# Sequence changes in a minibinder against a Verrucomicrobiales peroxiredoxin

The target was a peroxiredoxin from a Verrucomicrobiales bacterium.

Target sequence: METLADKLKVDLKPKRKVLIIIDADPRTNPRAAEAVRLAGGVCVWEQVEVNIVLHHAAAHALGEAAADLPEGKMYKQFLPMVREKGGRVYVMPDDQTMEALDTEVILKNHIKEPALAELAAEAAIVIRF

Starting binder sequence: DRLEFLFDEFMRLVYRVMDSGRDSEESQKEIKKILKNLSPEEREIFDDKIILALADFIKRRNQ

In silico complex, binder last:
Amino acid sequence: METLADKLKVDLKPKRKVLIIIDADPRTNPRAAEAVRLAGGVCVWEQVEVNIVLHHAAAHALGEAAADLPEGKMYKQFLPMVREKGGRVYVMPDDQTMEALDTEVILKNHIKEPALAELAAEAAIVIRF
Amino acid sequence: DRLEFLFDEFMRLVYRVMDSGRDSEESQKEIKKILKNLSPEEREIFDDKIILALADFIKRRNQ
């Protein structure tokens, strides 16, 4: 007979984490769209936690004009899916990309190096695109 | 063998989501069915297989 304590342990077990860091510039490099598509596919297995970091120019994927990017539909489809499944979509924009982002996007999603290092240290796998 | 079948079934669902851009109600139900058919130990193995599949996928795309 499974005890209540055993059930609580199973329900409270930390999820394995997948960290996807996107360096590819979505304006010119199709690998950025490939990355969010992969993240969207994997995140349907809710027993793992999928987190995304949009590094430098990759942060254009959360810009107001993201739908107009090459394969822009993919960012509009898969980034919300990752969030809906409990993952986070962070930005770490460079100065040029920061100027192109809405302030709300930055305030809500900005990650800094110490927090990124912690996220990477906790991840079962770190994938770069 | 049973675990491999369930994992292959899961991967087919993953590719369907990747192709459609939608996490349909049908897909959610199928995934929950797979999860319910796994013991706690089998869920750990399943998670390991997913991590390994991701690593293999990236390796192939970098070739």

All structures and binding effects here were computed, so experiments might show something different.

## p.Glu26Gln

The first candidate, p.Glu26Gln, was predicted to improve binding and became the parent sequence. Neither side chain at this helix 2 position made steady contact with the target, so any benefit of removing the charge was probably indirect. Nearby, binder Gln28 gained contacts with target Val44 and Lys85, and binder Lys32 formed a salt bridge with target Glu46, while binder Asp23 lost its bridge to Lys85.

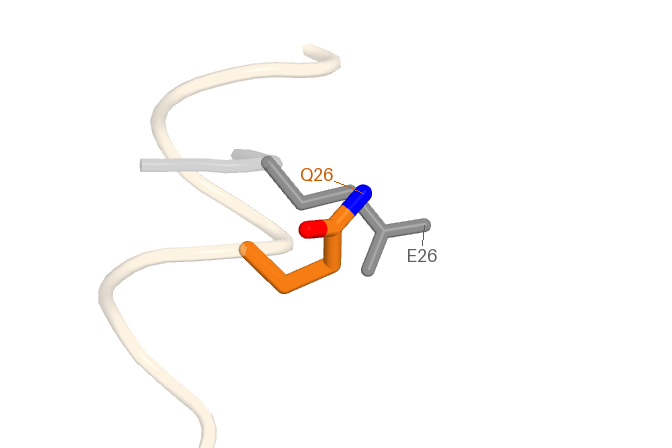
Position 26 in p.Glu26Gln, with the old side chain gray and the new one orange; target residues, blue in the close-ups, are too distant to appear here. These views use one predicted model apiece and draw its polar contacts as dashes; the description keeps to bonds found in a majority of the models.

## p.Leu54Ala

Predicted affinity decreased with p.Leu54Ala, and the parent sequence was kept. Leu54, in helix 3, had rested against target Val18, Leu38, Val42, Ile125 and Ile127. Alanine only grazed Val42 and Ile127, probably leaving this hydrophobic patch underfilled.

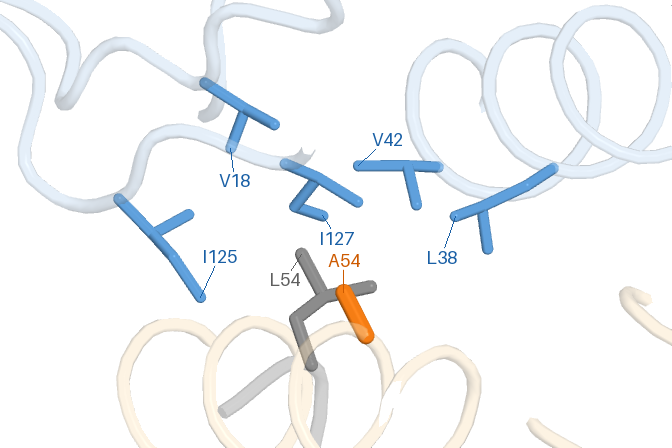
p.Leu54Ala beside target Val18, Leu38, Val42, Ile125 and Ile127.

## p.Arg61Val

The p.Arg61Val candidate came out behind in the prediction and was dropped. Arg61, in helix 3, had hydrogen-bonded to the backbone of target Arg128 and lain against Phe129, whereas valine barely reached target Arg31 and Glu34. Those lost contacts apparently outweighed relief from the like charge of Arg31.

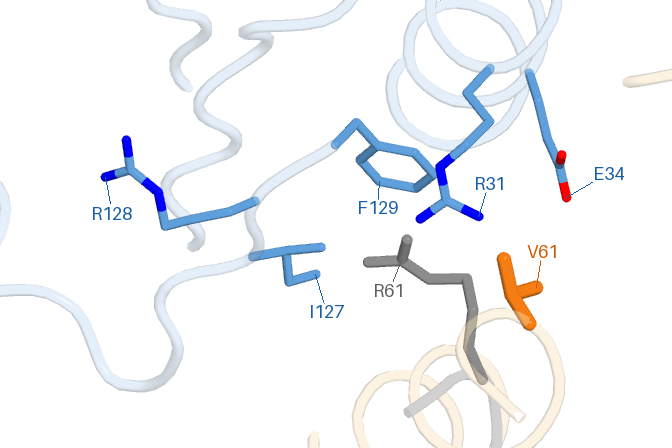
p.Arg61Val with target Arg31, Glu34, Ile127, Arg128 and Phe129.

## p.Leu38Ala

The change p.Leu38Ala gave a predicted loss and was not retained. The binder's Leu38, in the loop before helix 3, had touched target Trp45, but alanine made no steady contact. The shorter side chain probably left the aromatic ring less well covered.

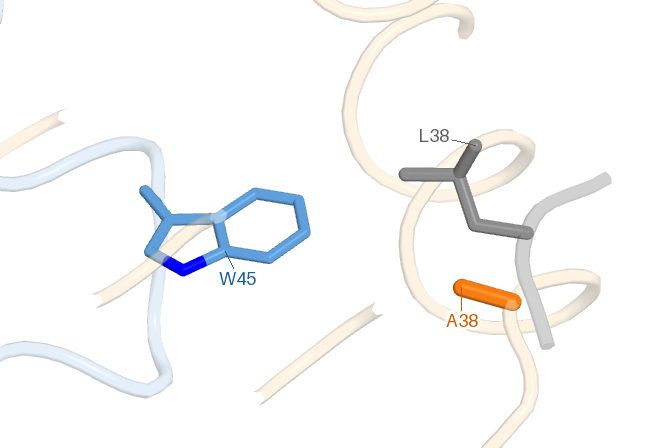
p.Leu38Ala near target Trp45.

## p.Leu35Glu and p.Leu54Ile

Together, p.Leu35Glu and p.Leu54Ile were predicted to impair binding, so neither was kept. In helix 2, Glu35 still touched target Trp45 but lost leucine's contact with Gln47. Ile54 no longer reached target Leu38 or Ile125. Either a charge beside the tryptophan or a poorer fit of the β-branched isoleucine could have been responsible.

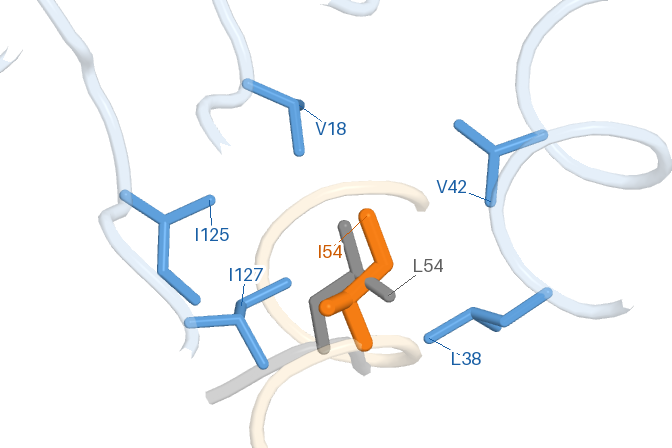
p.Leu54Ile with target Val18, Leu38, Val42, Ile125 and Ile127.

## p.Asp47Thr

With p.Asp47Thr, predicted affinity was essentially unchanged, and the parent sequence stood. Like aspartate, threonine at this helix 3 position touched target Arg16 and hydrogen-bonded to Trp45. A small polar side chain therefore seemed sufficient, with or without a negative charge.

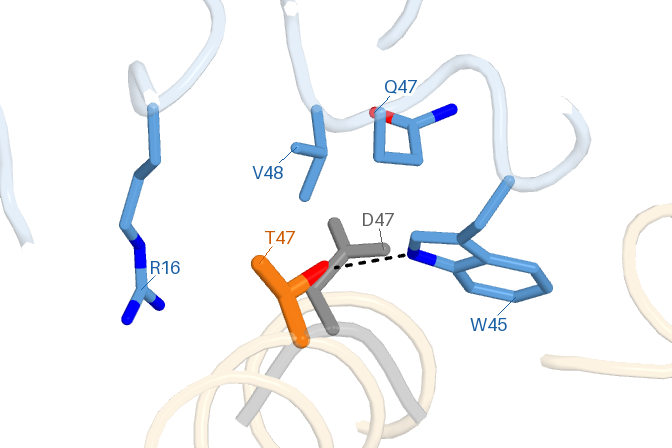
p.Asp47Thr with target Arg16, Trp45, Gln47 and Val48.

## p.Ile31Val

The predicted effect of p.Ile31Val was neutral, and it was not adopted. Valine preserved this helix 2 position's contact with target Val44 and also touched Trp45. Binder Gln28 and Lys32 lost contacts, but new ones with target Val44 and Met81 elsewhere may have compensated.

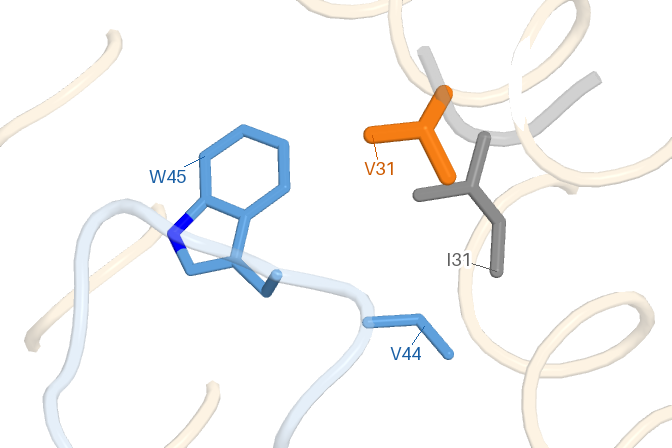
p.Ile31Val beside target Val44 and Trp45.

## p.Lys32Leu

A predicted loss followed p.Lys32Leu, leaving the parent sequence in place. Lys32, in helix 2, had formed a salt bridge with target Glu46 despite lying near the positive Lys85. Leucine made no steady contact, suggesting that the bridge was worth more than the repulsion cost.

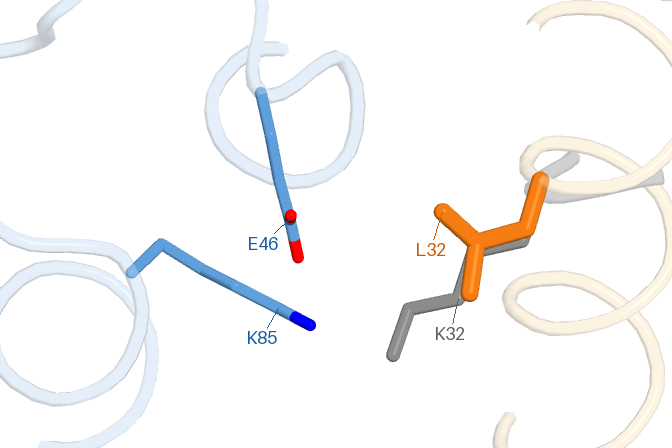
p.Lys32Leu with target Glu46 and Lys85.

## p.Lys32Arg and p.Ile50Phe

Combining p.Lys32Arg with p.Ile50Phe sharply decreased predicted affinity, and both were discarded. Arg32 stayed near target Lys85 without bridging to Glu46. In helix 3, Phe50 added target Val42 and Val48 to isoleucine's contact with Trp45, yet binder Met18 and Asp19 lost their polar links to target Arg37. The larger ring may have displaced the binder, although neither change was tested alone.

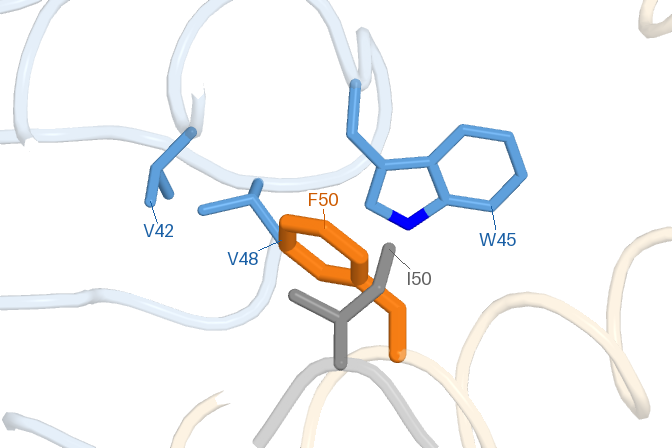
p.Ile50Phe with target Val42, Trp45 and Val48.

## p.Gly21Ile and p.Lys32Tyr

The candidate carrying p.Gly21Ile and p.Lys32Tyr came out far behind in the prediction and was set aside. Loop residue Gly21 had only brushed target Gln77, whereas isoleucine lay against Lys73, Met74 and Gln77. Tyr32 lost the bridge to target Glu46. That loss, or strain from replacing a flexible glycine, may have outweighed the added contact.

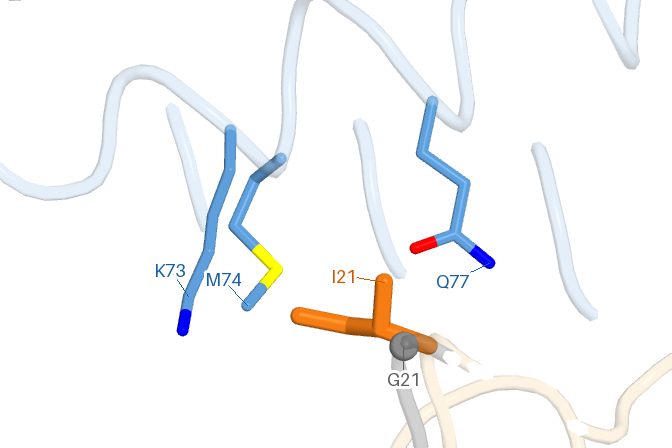
p.Gly21Ile with target Lys73, Met74 and Gln77.

## p.Leu54Asp

For p.Leu54Asp, the predicted effect was strongly negative, and the parent sequence was retained. No reliable binding arrangement emerged. Burying a carboxylate in the target's hydrophobic patch would be costly, consistent with this position needing a well-fitting nonpolar side chain.

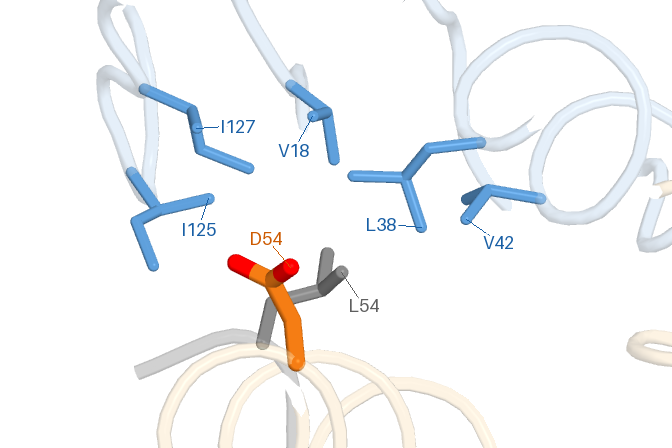
p.Leu54Asp laid onto the parent's pose, with target Val18, Leu38, Val42, Ile125 and Ile127.

## p.Met18Phe

The change p.Met18Phe was predicted to impair binding severely and was rejected. Met18, in helix 1, had nestled against target Arg37 and Leu38, with a backbone hydrogen bond to Arg37. The candidate could not be placed with confidence, perhaps because a rigid ring did not fit where flexible methionine had.

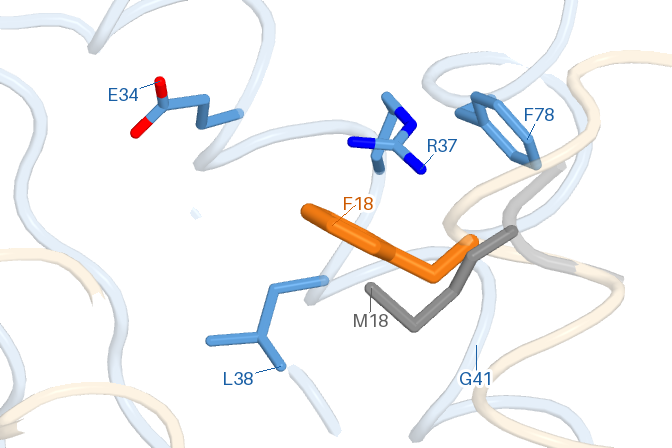
p.Met18Phe laid onto the parent's pose, with target Glu34, Arg37, Leu38, Gly41 and Phe78.

## p.Gln28Tyr

A large predicted loss accompanied p.Gln28Tyr, which was not carried forward. Gln28, in helix 2, had touched target Val44 and hydrogen-bonded to Lys85. Tyrosine lay against Val44, Met81 and Lys85, but that bond disappeared, as did the bridge from binder Lys32 to target Glu46. Both had also been lost in the neutral p.Ile31Val candidate, so the contacts did not fully explain the drop.

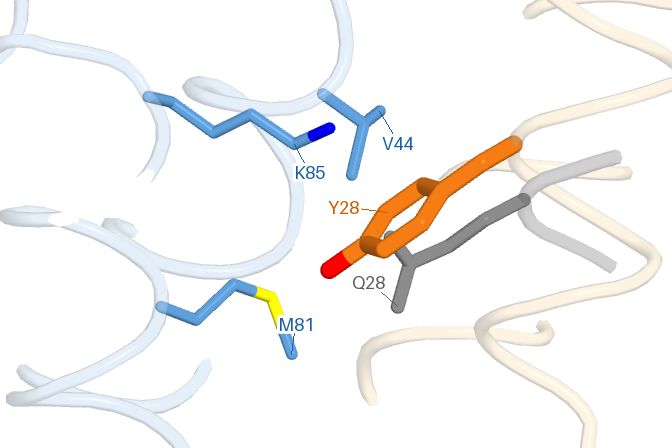
p.Gln28Tyr with target Val44, Met81 and Lys85.

## p.Met18Glu and p.Gln28Val

Predicted affinity decreased steeply with p.Met18Glu and p.Gln28Val, and the parent sequence remained. The complex was too uncertain for contacts to be assigned. Glutamate would bring a charge toward target Leu38, and valine could not hydrogen-bond to target Lys85, but their effects could not be separated.

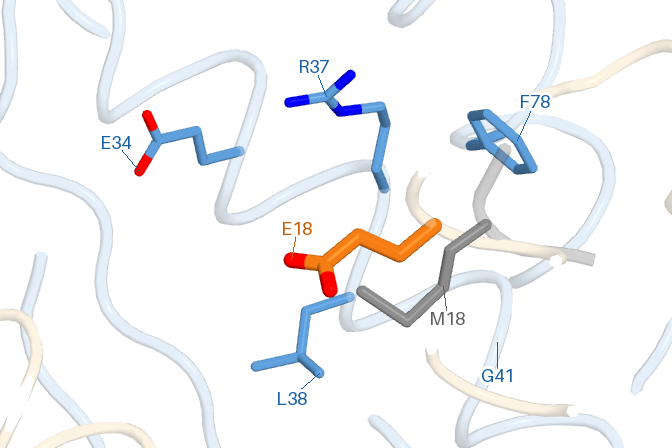
p.Met18Glu with target Glu34, Arg37, Leu38, Gly41 and Phe78.

## p.Asp48Trp and p.Phe57Gln

The helix 3 pair p.Asp48Trp and p.Phe57Gln fell far behind in the prediction and was dropped. Trp48 replaced a salt bridge to target Arg16 with surface contact against Arg16 and Ala124. Phe57 had covered target Leu38 and Phe129, whereas glutamine only skimmed Leu38. Either the lost charge pairing or the reduced hydrophobic cover could have contributed.

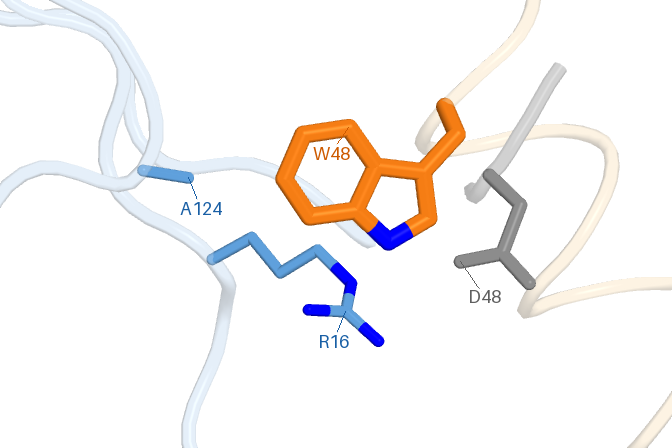
p.Asp48Trp with target Arg16 and Ala124.

## p.Val14Ser and p.Glu44Trp

Jointly, p.Val14Ser and p.Glu44Trp had a strongly negative predicted effect, and neither was retained. Val14, in helix 1, had sat against target Gly41, and Glu44, in helix 3, had bridged to target Arg16. No dependable complex was obtained, possibly because nonpolar contact and charge pairing were weakened at once.

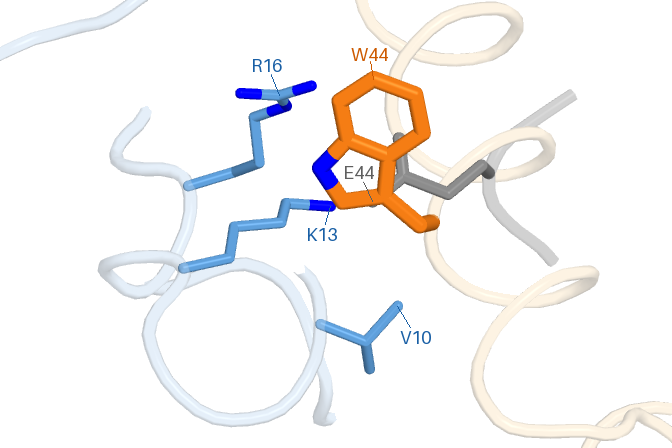
p.Glu44Trp with target Val10, Lys13 and Arg16.

## p.Ser20Gly and p.Leu35Gln

The combination of p.Ser20Gly and p.Leu35Gln gave a predicted gain and became the parent sequence. Loop residue Ser20 had grazed target Gln77, and glycine also brushed Phe78. Gln35 gave up leucine's contact with target Gln47 but stayed against Trp45 and hydrogen-bonded to its backbone. An amide can donate such a bond, unlike the charged glutamate tried earlier, although a more flexible loop may also have helped.

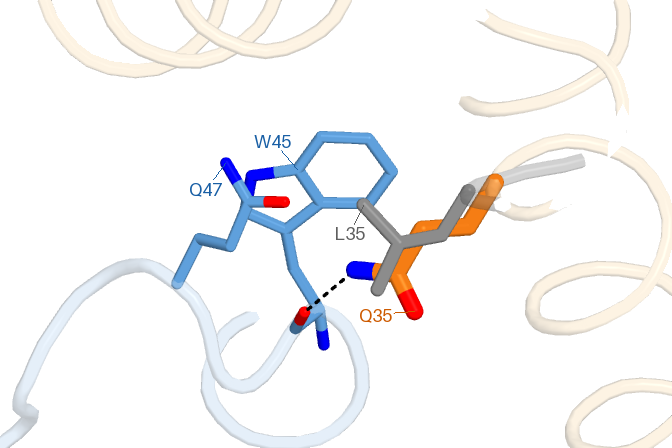
p.Leu35Gln with target Trp45 and Gln47.

## Final design and target preferences

The best design carried p.Ser20Gly, p.Glu26Gln and p.Leu35Gln. It came out ahead of the starting binder in the prediction, with a confidently modelled interface.

Final binder sequence: DRLEFLFDEFMRLVYRVMDGGRDSEQSQKEIKKIQKNLSPEEREIFDDKIILALADFIKRRNQ

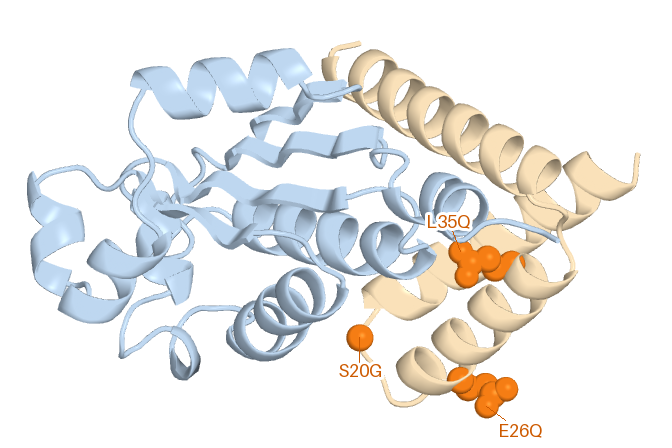
The final complex, with the target pale blue, the binder pale orange and side chains that differ from the start shown as orange spheres.

The predictions favored close-fitting nonpolar side chains at the core. Leucine was preferred at binder position 54, facing target Val18, Leu38, Ile125 and Ile127, with binder Ile51, Phe57 and Ile58 extending that surface. Methionine was preferred at binder position 18, against target Arg37 and Leu38. Target Trp45 was surrounded by binder Phe10, Phe46 and Ile50, and the predictions favored keeping binder Leu38 and, alongside Gly20, placing glutamine at position 35.

Around this core, the favored design paired binder Asp19, Lys32, Glu44 and Asp48 with target Arg37, Glu46, Lys13 and Arg16, respectively. It also kept binder Gln28 against target Val44 and binder Arg61 bonded to the backbone of target Arg128. Valine at binder position 31 and threonine at 47 were tolerated. The predictions argued against shortening or charging Leu54, replacing Lys32, and introducing aromatic rings at positions 18 or 28, and showed that a side chain touching more of the target did not ensure a better design.